Q: Which residue stands out at this site on the bacterial dihydroneopterin aldolase/epimerase domain-containing protein?

A: A lysine on a helix, flanked by glutamates, with a histidine and a phenylalanine nearby. The binder facing it is an antibody Fv. All structures and binding effects here come from computation, and none has been measured.

Q: The target sequence is: MEYLRLKGISRRVHIGLGSEKLKRVRIVVDVEMGVDAGEIGKTDDLSKGIDYRELHKEIFEEMDGEYTTIEALGYHIFQRIKDKFSPQHLSVIVKKPYPPLEGEVESAEVEFRL

The starting design is: VH: QVQLQESGAEVMKPGASVKISCKATGYPLTDYTMEWVKQRPGHGLEWIGEIYPLTDSIYYNEKFKGKATFTADTSSNTAYMQLSSLTSEDSAVYYCARFSRRSSYWGQGTTLTVSS VL: DIELTQSPATLSVTPGDSVSLSCRASQSVVSFLHWYQQKSHESPRLLIKYATELASGIPSRFSGSGSGTDFTLSINSVETEDFGMYFCQQYKGHPYTFGGGTKLEIK

Structure prediction before any mutation:
């Protein structure tokens, strides 16, 4: 089994309640899928596997929605990928960089695993 | 508000090429897939393919490989489809569209007539 | 390719009737299916998104149901403005495909 990774997918997303939904928050998404690359590796035929550009498209489209929490965003990204690509293994990490916490915190993250 | 404005109707001779434009307003063309669809009377709607300008990803329906070529000019926020080696079978209404799980936007359609 | 088969091809009704339109996929599209209305000389109009969700600005007399391979568009109490063509469209996998359509016409 081979793993396809997209890291650092960044977009401003409508996250939060009330006045927070008037502003977009920068969110970063990392995705890792376990795939059977035997078909692509044997044939050099992209149509025989998962195109990372299609994966990026699906993630970007889900980030266009409105969510109260990064957990909700992550859940919907995770379900969308499961439904569209049927991966054998999946990890979706949703990151909020430099959250408003005491000290210098690099990110607040939530991960969904298959 | 999202709008897709296509170029006007075209009348072409067999063997020619034509380029149909689709100008997007209300959103950045780079961030969304643009779809192209053919509609002929009695043949329904046929998906020609799509372009995702952000990653330069292009997919053609096998039926249209060699017939259609997609490009996008992000500075003018305009997508293009070129149809080559025109025949009478290419006479149709052509739509550009942006559709996803959440929404669907369509151009007004471009009527192409190919006649000798 | 995923084939979408719509039935019936034509449905003749009187305003006020309730109707159901069928779309059947040759393989599962999960819920990656839209329903459109198209009137003469117009672009398709989204009615139902993601198999069951009512699109923005669409009257509540329209509803969608189903998942996998069998999908239904229902119109409760047809109005005169509802006559026209109805298409289903799948976007689960390339090439994306459309059903052949159902014509809804006045009896």
């Amino acid at each position: 089994m081979e793993y396809l990774r997209l890291k650092g997918i960044s977009r401003r997303v409508h996250i939060g309640l009330g006045s927070e939904k008037l502003k977009r928050v920068r969110i970063v998404v990392d995705v890792e899928m376990g795939v059977d690359a035997g078909e692509i590796g044997k044939t050099d035929d992209l149509s025989k596997g998962i195109d990372y550009r299609e994966l990026h498209k699906e993630i970007f489209e889900e980030m266009d929605g409105e969510y109260t929490t990064i957990e909700a965003l992550g859940y919907h990204i995770f379900q969308r990928i499961k439904d569209k690509f049927s991966p054998q293994h999946l990890s979706v990490i949703v990151k909020k960089p430099y959250p408003p916490l005491e000290g210098e915190v690099e990110s607040a993250e939530v991960e969904f695993r298959l | 508000q999202v709008q897709l404005q296509e170029s006007g109707a075209e009348v072409m001779k067999p063997g020619a090429s034509v380029k149909i434009s689709c100008k997007a307003t209300g959103y950045p063309l780079t961030d969304y897939t643009m779809e192209w669809v053919k509609q002929r009377p009695g043949h329904g709607l046929e998906w020609i393919g799509e372009i995702y300008p952000l990653t330069d990803s292009i997919y053609y329906n096998e039926k249209f490989k060699g017939k259609a070529t997609f490009t996008a000019d992000t500075s003018s926020n305009t997508a293009y489809m070129q149809l080559s080696s025109l025949t009478s079978e290419d006479s149709a209404v052509y739509y550009c569209a942006r559709f996803s799980r959440r929404s669907s936007y369509w151009g007004q359609g471009t009527t192409l007539t190919v006649s000798s | 390719d995923i084939e979408l088969t719509q039935s019936p091809a034509t449905l003749s009704v009187t305003p006020g009737d309730s109707v159901s339109l069928s779309c059947r996929a040759s393989q599962s599209v999960v819920s990656f299916l839209h329903w459109y209305q198209q009137k003469s000389h117009e672009s398709p109009r989204l009615l139902i998104k993601y198999a069951t969700e009512l699109a923005s600005g669409i009257p509540s007399r329209f509803s969608g149901s189903g998942s996998g391979t069998d999908f239904t568009l229902s119109i409760n109490s047809v109005e005169t403005e509802d006559f026209g063509m109805y298409f289903c469209q799948q976007y689960k996998g390339h090439p994306y495909t459309f059903g052949g359509g159902t014509k809804l016409e006045i009896k």

How are residues named?

A: Numbering runs sequentially along each chain. Binder residues carry VH or VL, and the rest belong to the target, such as that lysine, K57. Each trial is compared with the working design, the best so far.

Q: What happens with VH D31->S and VH E50->Y?

A: VH D31, in CDR-H1, rests against F60. VH E50, in CDR-H2, forms a salt bridge with K57 but lies near the like-charged E54. Predicted affinity is about the same, so neither change is kept. Both new residues only graze the target, and hydrogen bonds from VH Y59 to D51 and VL Y96 to K57 disappear. Relief of the repulsion may offset the lost attraction.

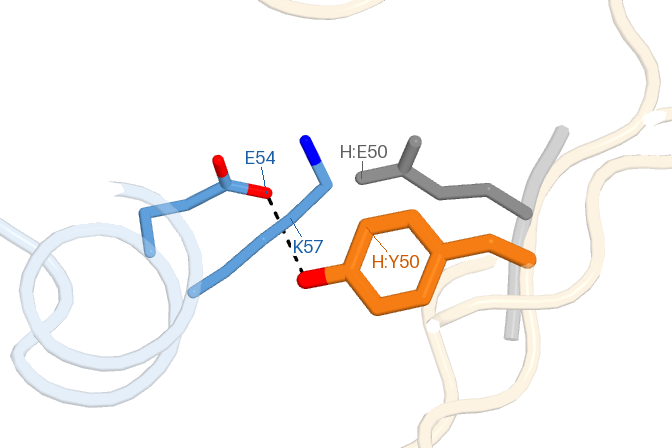
VH E50->Y beside E54 and K57, with the old side chain gray, the new one orange and target residues blue. Only one of the repeated predictions is pictured each time, with dashes for its possible hydrogen bonds; some don't hold up in repeat predictions, and the text doesn't count them.

Q: What about VH Y52->V with VL F32->Q?

A: VH Y52 hydrogen-bonds to H56 and lies against H56 and K57. VL F32, in CDR-L1, covers D83 and K84. The variant is expected to be a much weaker binder and is dropped. It has no reliable pose to inspect, but removing an aromatic ring from each of two patches plausibly costs too much packing.

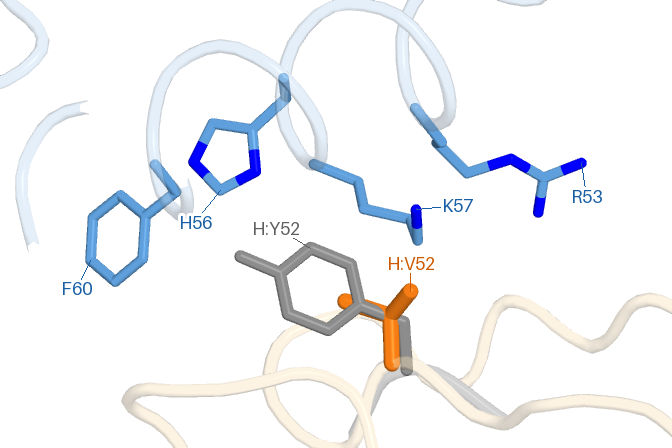
VH Y52->V near H56, K57 and F60.

Q: And VH E50->Q with VL K92->D?

A: VH E50 pairs with K57, while VL K92, in CDR-L3, leans on K84 and hydrogen-bonds to its backbone. The modelled interaction gets far weaker, and both changes are discarded. The binding geometry is uncertain. Since the earlier trial tolerates losing VH E50, suspicion falls on the new aspartate, which may be repelled by D83.

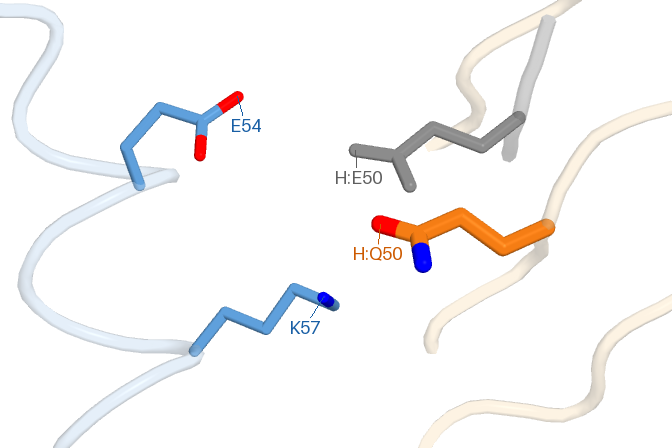
VH E50->Q beside E54 and K57.

Q: How do VH Y32->L and VH Y52->H fare?

A: VH Y32 hydrogen-bonds to R11 and D64 and packs against D64; VH Y52 sits on H56 and K57. Predicted affinity is much lower, so the working design stands. No dependable pose emerges. Leucine cannot make those side-chain hydrogen bonds, and histidine has less reach than tyrosine, so either could be responsible.

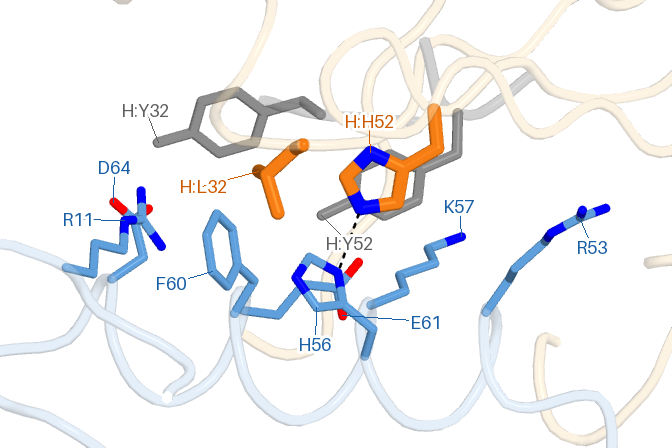
VH Y32->L and VH Y52->H among R11, H56, K57 and D64.

Q: What comes of VL F32->D with VL Y91->R?

A: VL F32 covers D83 and K84, and VL Y91, in CDR-L3, bonds to K84 through its own backbone. The modelled interaction is essentially unchanged, and the pair is not adopted. The aspartate forms a salt bridge with K84, perhaps compensating for the ring, and the arginine keeps the backbone bond. Elsewhere, VH S100 gains a hydrogen bond to D64 while VH R102 loses its salt bridge to E62.

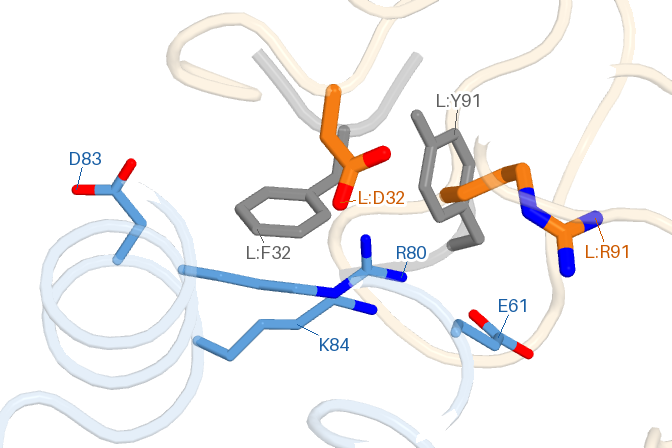
VL F32->D and VL Y91->R near R80, D83 and K84.

Q: What do VH Y32->V and VH R102->N do?

A: VH Y32 bonds to R11 and D64. VH R102, in CDR-H3, forms a salt bridge with E62 and reaches the target loop, touching G65 and hydrogen-bonding to Y67. This is expected to be a far weaker binder and is set aside. Its placement is unresolved, but shortening both side chains probably loosens the hold on this acidic stretch.

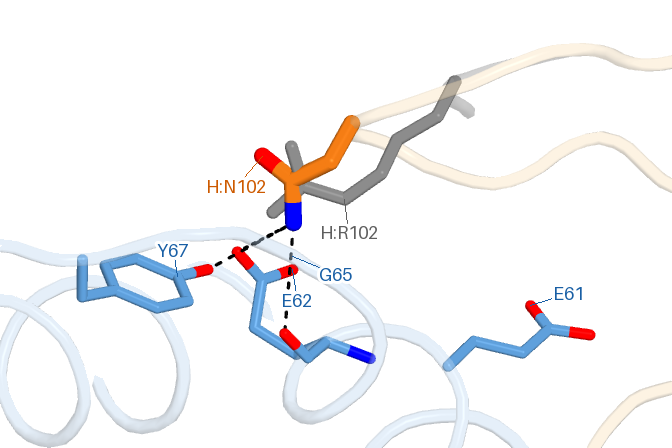
VH R102->N near E62, G65 and Y67.

Q: What about VH Y52->L with VH S57->K?

A: Both are in CDR-H2, with VH Y52 on H56 and K57, and VH S57 against R53. Predicted affinity is far lower, and neither is retained. Without a trustworthy pose the cause is a guess: leucine lacks the ring and hydroxyl, and lysine brings positive charge toward R53.

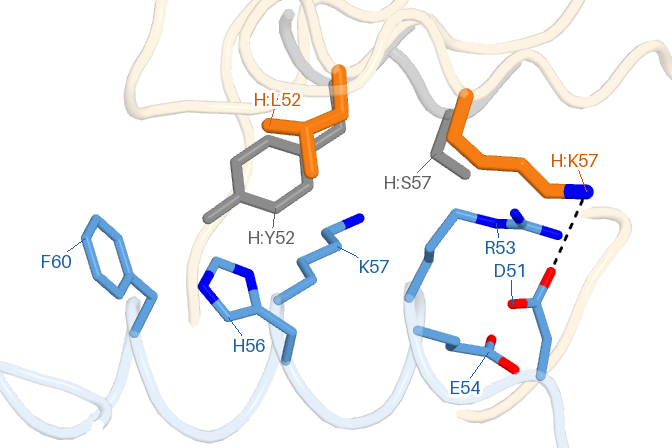
VH Y52->L and VH S57->K near R53, H56 and K57.

Q: And VL K92->Q alone?

A: The lysine lies along K84 and bonds to its backbone. The modelled interaction gets much weaker, so VL K92 stays. No convincing pose is found, and this time a single change is responsible. Glutamine can also donate hydrogen bonds, so lysine's reach or its positive charge probably matters. That would fit the aspartate variant too.

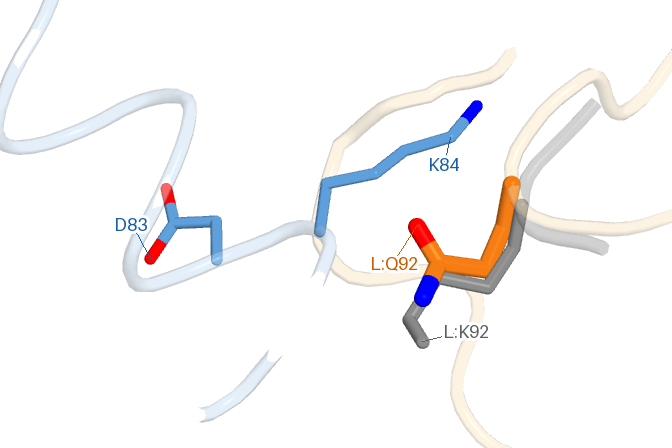
VL K92->Q beside D83 and K84.

Q: How does VH Y52->F do with VH S57->R?

A: VH Y52 supplies the hydrogen bond to H56, and VH S57 touches R53. The result is expected to be a much weaker binder and is not kept. Again the pose is uncertain. Phenylalanine preserves the ring, which may point to the missing hydroxyl, but a bulky positive group facing R53 could equally explain it.

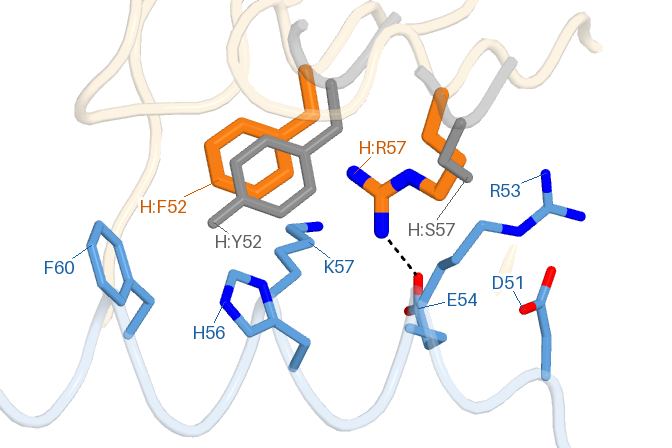
VH Y52->F and VH S57->R near R53, H56 and K57.

Q: What happens with VH T55->L?

A: This CDR-H2 threonine packs against R53. Predicted affinity is higher, and the variant becomes the working design. Leucine touches both R53 and H56, so its longer nonpolar side chain probably covers more of the arginine's stem and the histidine ring. VH Y52 gives up its packing on H56, while VL F32 gains contact with R80.

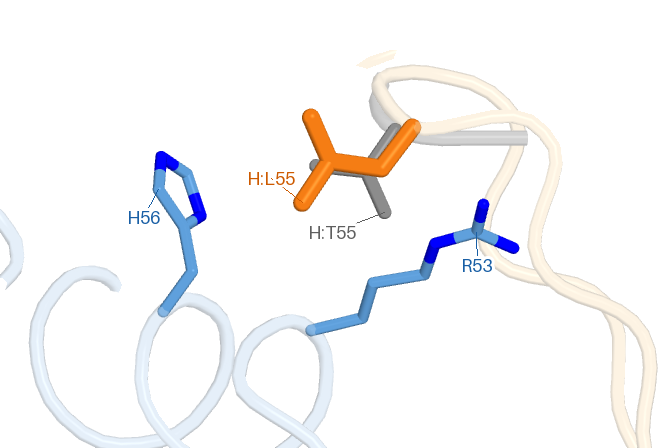
VH T55->L beside R53 and H56.

Q: What about VH L54->D with VL F32->Y?

A: VH L54, in CDR-H2, rests on F60, and VL F32 now spans R80, D83 and K84. The modelled interaction gets far weaker, leaving the working design as it is. No pose is reliable. A carboxylate is a poor partner for the nonpolar F60, though the added tyrosine hydroxyl could also interfere.

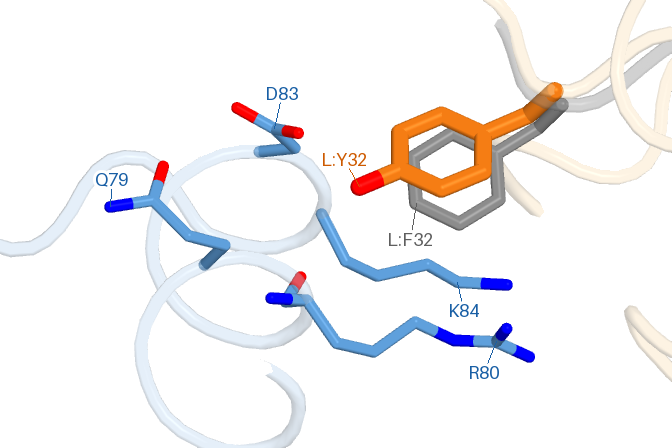
VL F32->Y near R80, D83 and K84, laid onto the earlier design's pose.

Q: And VH T33->I with VH L55->P?

A: VH T33, in CDR-H1, touches K57, and VH L55 covers R53 and H56. Predicted affinity is much lower, so both are dropped. The arrangement is in doubt, but proline probably sacrifices the leucine's coverage and may distort the loop. The isoleucine's share cannot be separated.

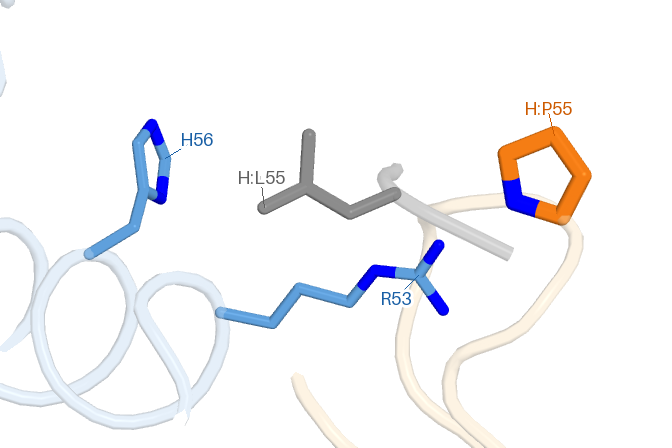
VH L55->P near R53 and H56, laid onto the earlier design's pose.

Q: What comes of VH L54->V with VL H94->Y?

A: VH L54 lies on F60, and VL H94, in CDR-L3, touches E54 in the working design. The variant is expected to be a stronger binder, and both changes carry forward. Tyrosine keeps the E54 contact and adds a hydrogen bond to K57, while valine merely brushes H56. VH Y52 packs on H56 again, and VH E50 no longer crowds E54. Any of these shifts may contribute.

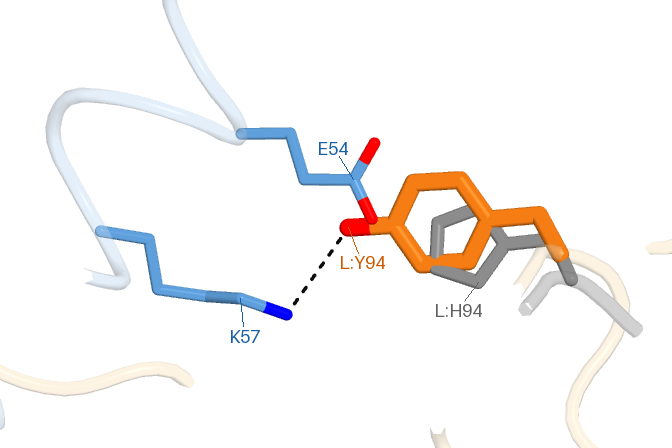
VL H94->Y beside E54 and K57.

Q: How do VH Y52->I and VL F32->Y fare?

A: VH Y52 holds H56 and K57, while VL F32 lies across R80, D83 and K84. The modelled interaction gets much weaker, and neither change is adopted. There is no credible pose. Isoleucine loses the ring and the bond to H56, a plausible cause, but VL F32->Y also appears in an earlier large drop.

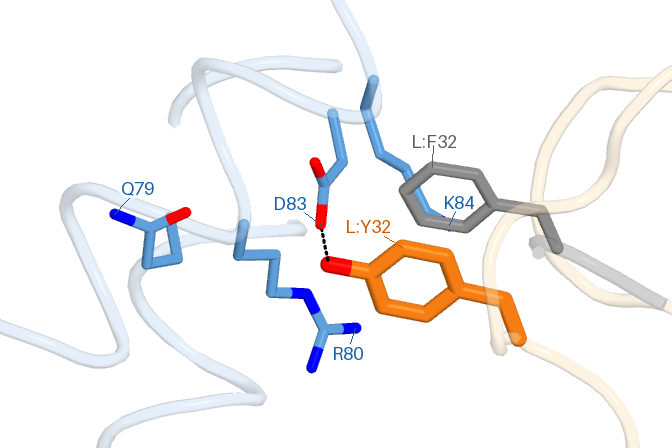
VL F32->Y near R80, D83 and K84.

Q: What do VH R102->H and VL Y50->W do?

A: VH R102 contacts E62, G65 and Y67. VL Y50, in CDR-L2, hydrogen-bonds to D83 in the working design. Predicted affinity is lower, so the originals remain. Histidine bonds to the backbone of E61 and E62 but makes no salt bridge, and tryptophan hardly reaches D83. A salt bridge from VH D31 to R11 also goes. The lost polar pairings probably outweigh the new ones.

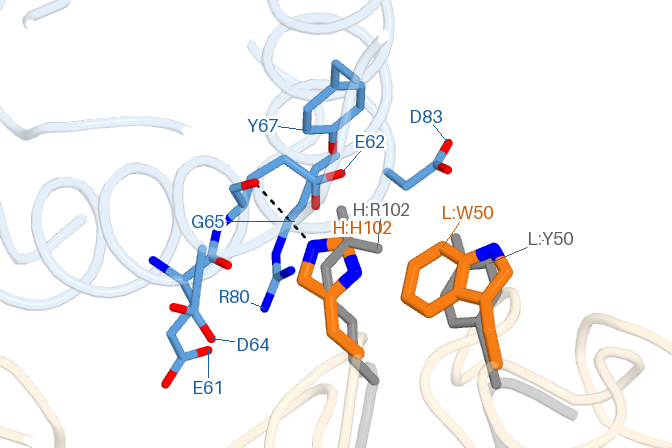
VH R102->H and VL Y50->W near E61, E62, G65 and D83.

Q: And VL Y50->D alone?

A: The tyrosine hydrogen-bonds to D83. Predicted affinity is roughly level, and VL Y50 stays. Aspartate switches partners to form a salt bridge with R80, and VL Y91 also bonds to R80, but VL Y94 loses its bond to K57. The gains and losses seem to cancel.

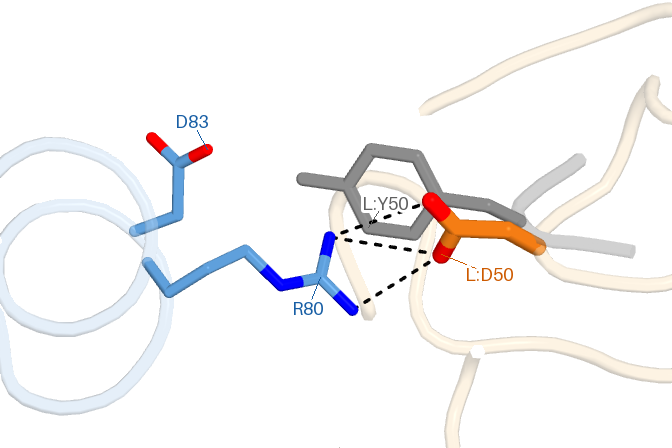
VL Y50->D near R80 and D83.

Q: What about VL V30->F with VL Y91->N?

A: VL V30, in CDR-L1, touches D83, and VL Y91 makes the backbone bond to K84. The modelled interaction gets stronger, and both changes join the working design. The new residues keep those same contacts, so local pairings do not explain the gain. Farther off, VH R101 settles against D64 and G65, and VH D31 trades its salt bridge to R11 for a backbone hydrogen bond. VH Y32 loses its bond to R11, and VH R102 its bridge to E62. The Fv may sit slightly differently.

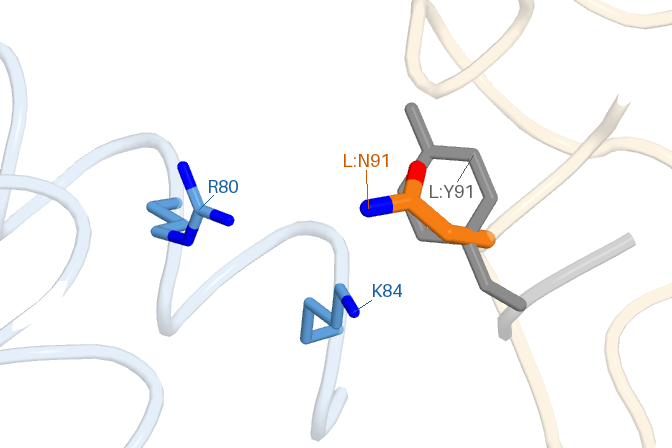
VL Y91->N near R80 and K84.

Q: Which design comes out best overall?

A: The one combining VH L54->V, VH T55->L, VL V30->F, VL Y91->N and VL H94->Y. Its predicted affinity is far higher than the starting design's, and its interface is modelled with confidence.

Its sequence is: VH: QVQLQESGAEVMKPGASVKISCKATGYPLTDYTMEWVKQRPGHGLEWIGEIYPVLDSIYYNEKFKGKATFTADTSSNTAYMQLSSLTSEDSAVYYCARFSRRSSYWGQGTTLTVSS VL: DIELTQSPATLSVTPGDSVSLSCRASQSVFSFLHWYQQKSHESPRLLIKYATELASGIPSRFSGSGSGTDFTLSINSVETEDFGMYFCQQNKGYPYTFGGGTKLEIK

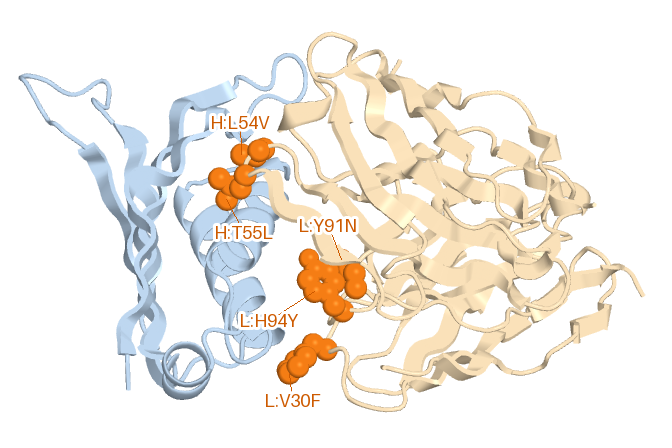
The final complex, with the target pale blue, the binder pale orange and side chains that differ from the start as orange spheres.

Q: What does this target want from a binder?

A: The predictions favor polar partners around K57, here VH E50, VL Y94 and VL Y96, though the glutamate appears replaceable. Beside them, they favor tyrosine at VH 52 for H56, leucine at VH 55 over R53 and H56, and a nonpolar residue at VH 54 by F60. The acidic stretch suits VH Y32 on D64 and the arginines VH R101 and VH R102, which end up bridging to E62 and D64 respectively.

Around R80, D83 and K84, the predictions favor lysine at VL 92, phenylalanines at VL 30 and VL 32, and a polar partner at VL 50. VL 91 accepts varied side chains, probably because it bonds through its backbone.

The clearest thing to avoid is replacing VL K92. Replacing VH Y52 or VH Y32, putting positive charge at VH 57, aspartate at VH 54, proline at VH 55 or tyrosine at VL 32 also looks risky, although each of those appears only alongside another change.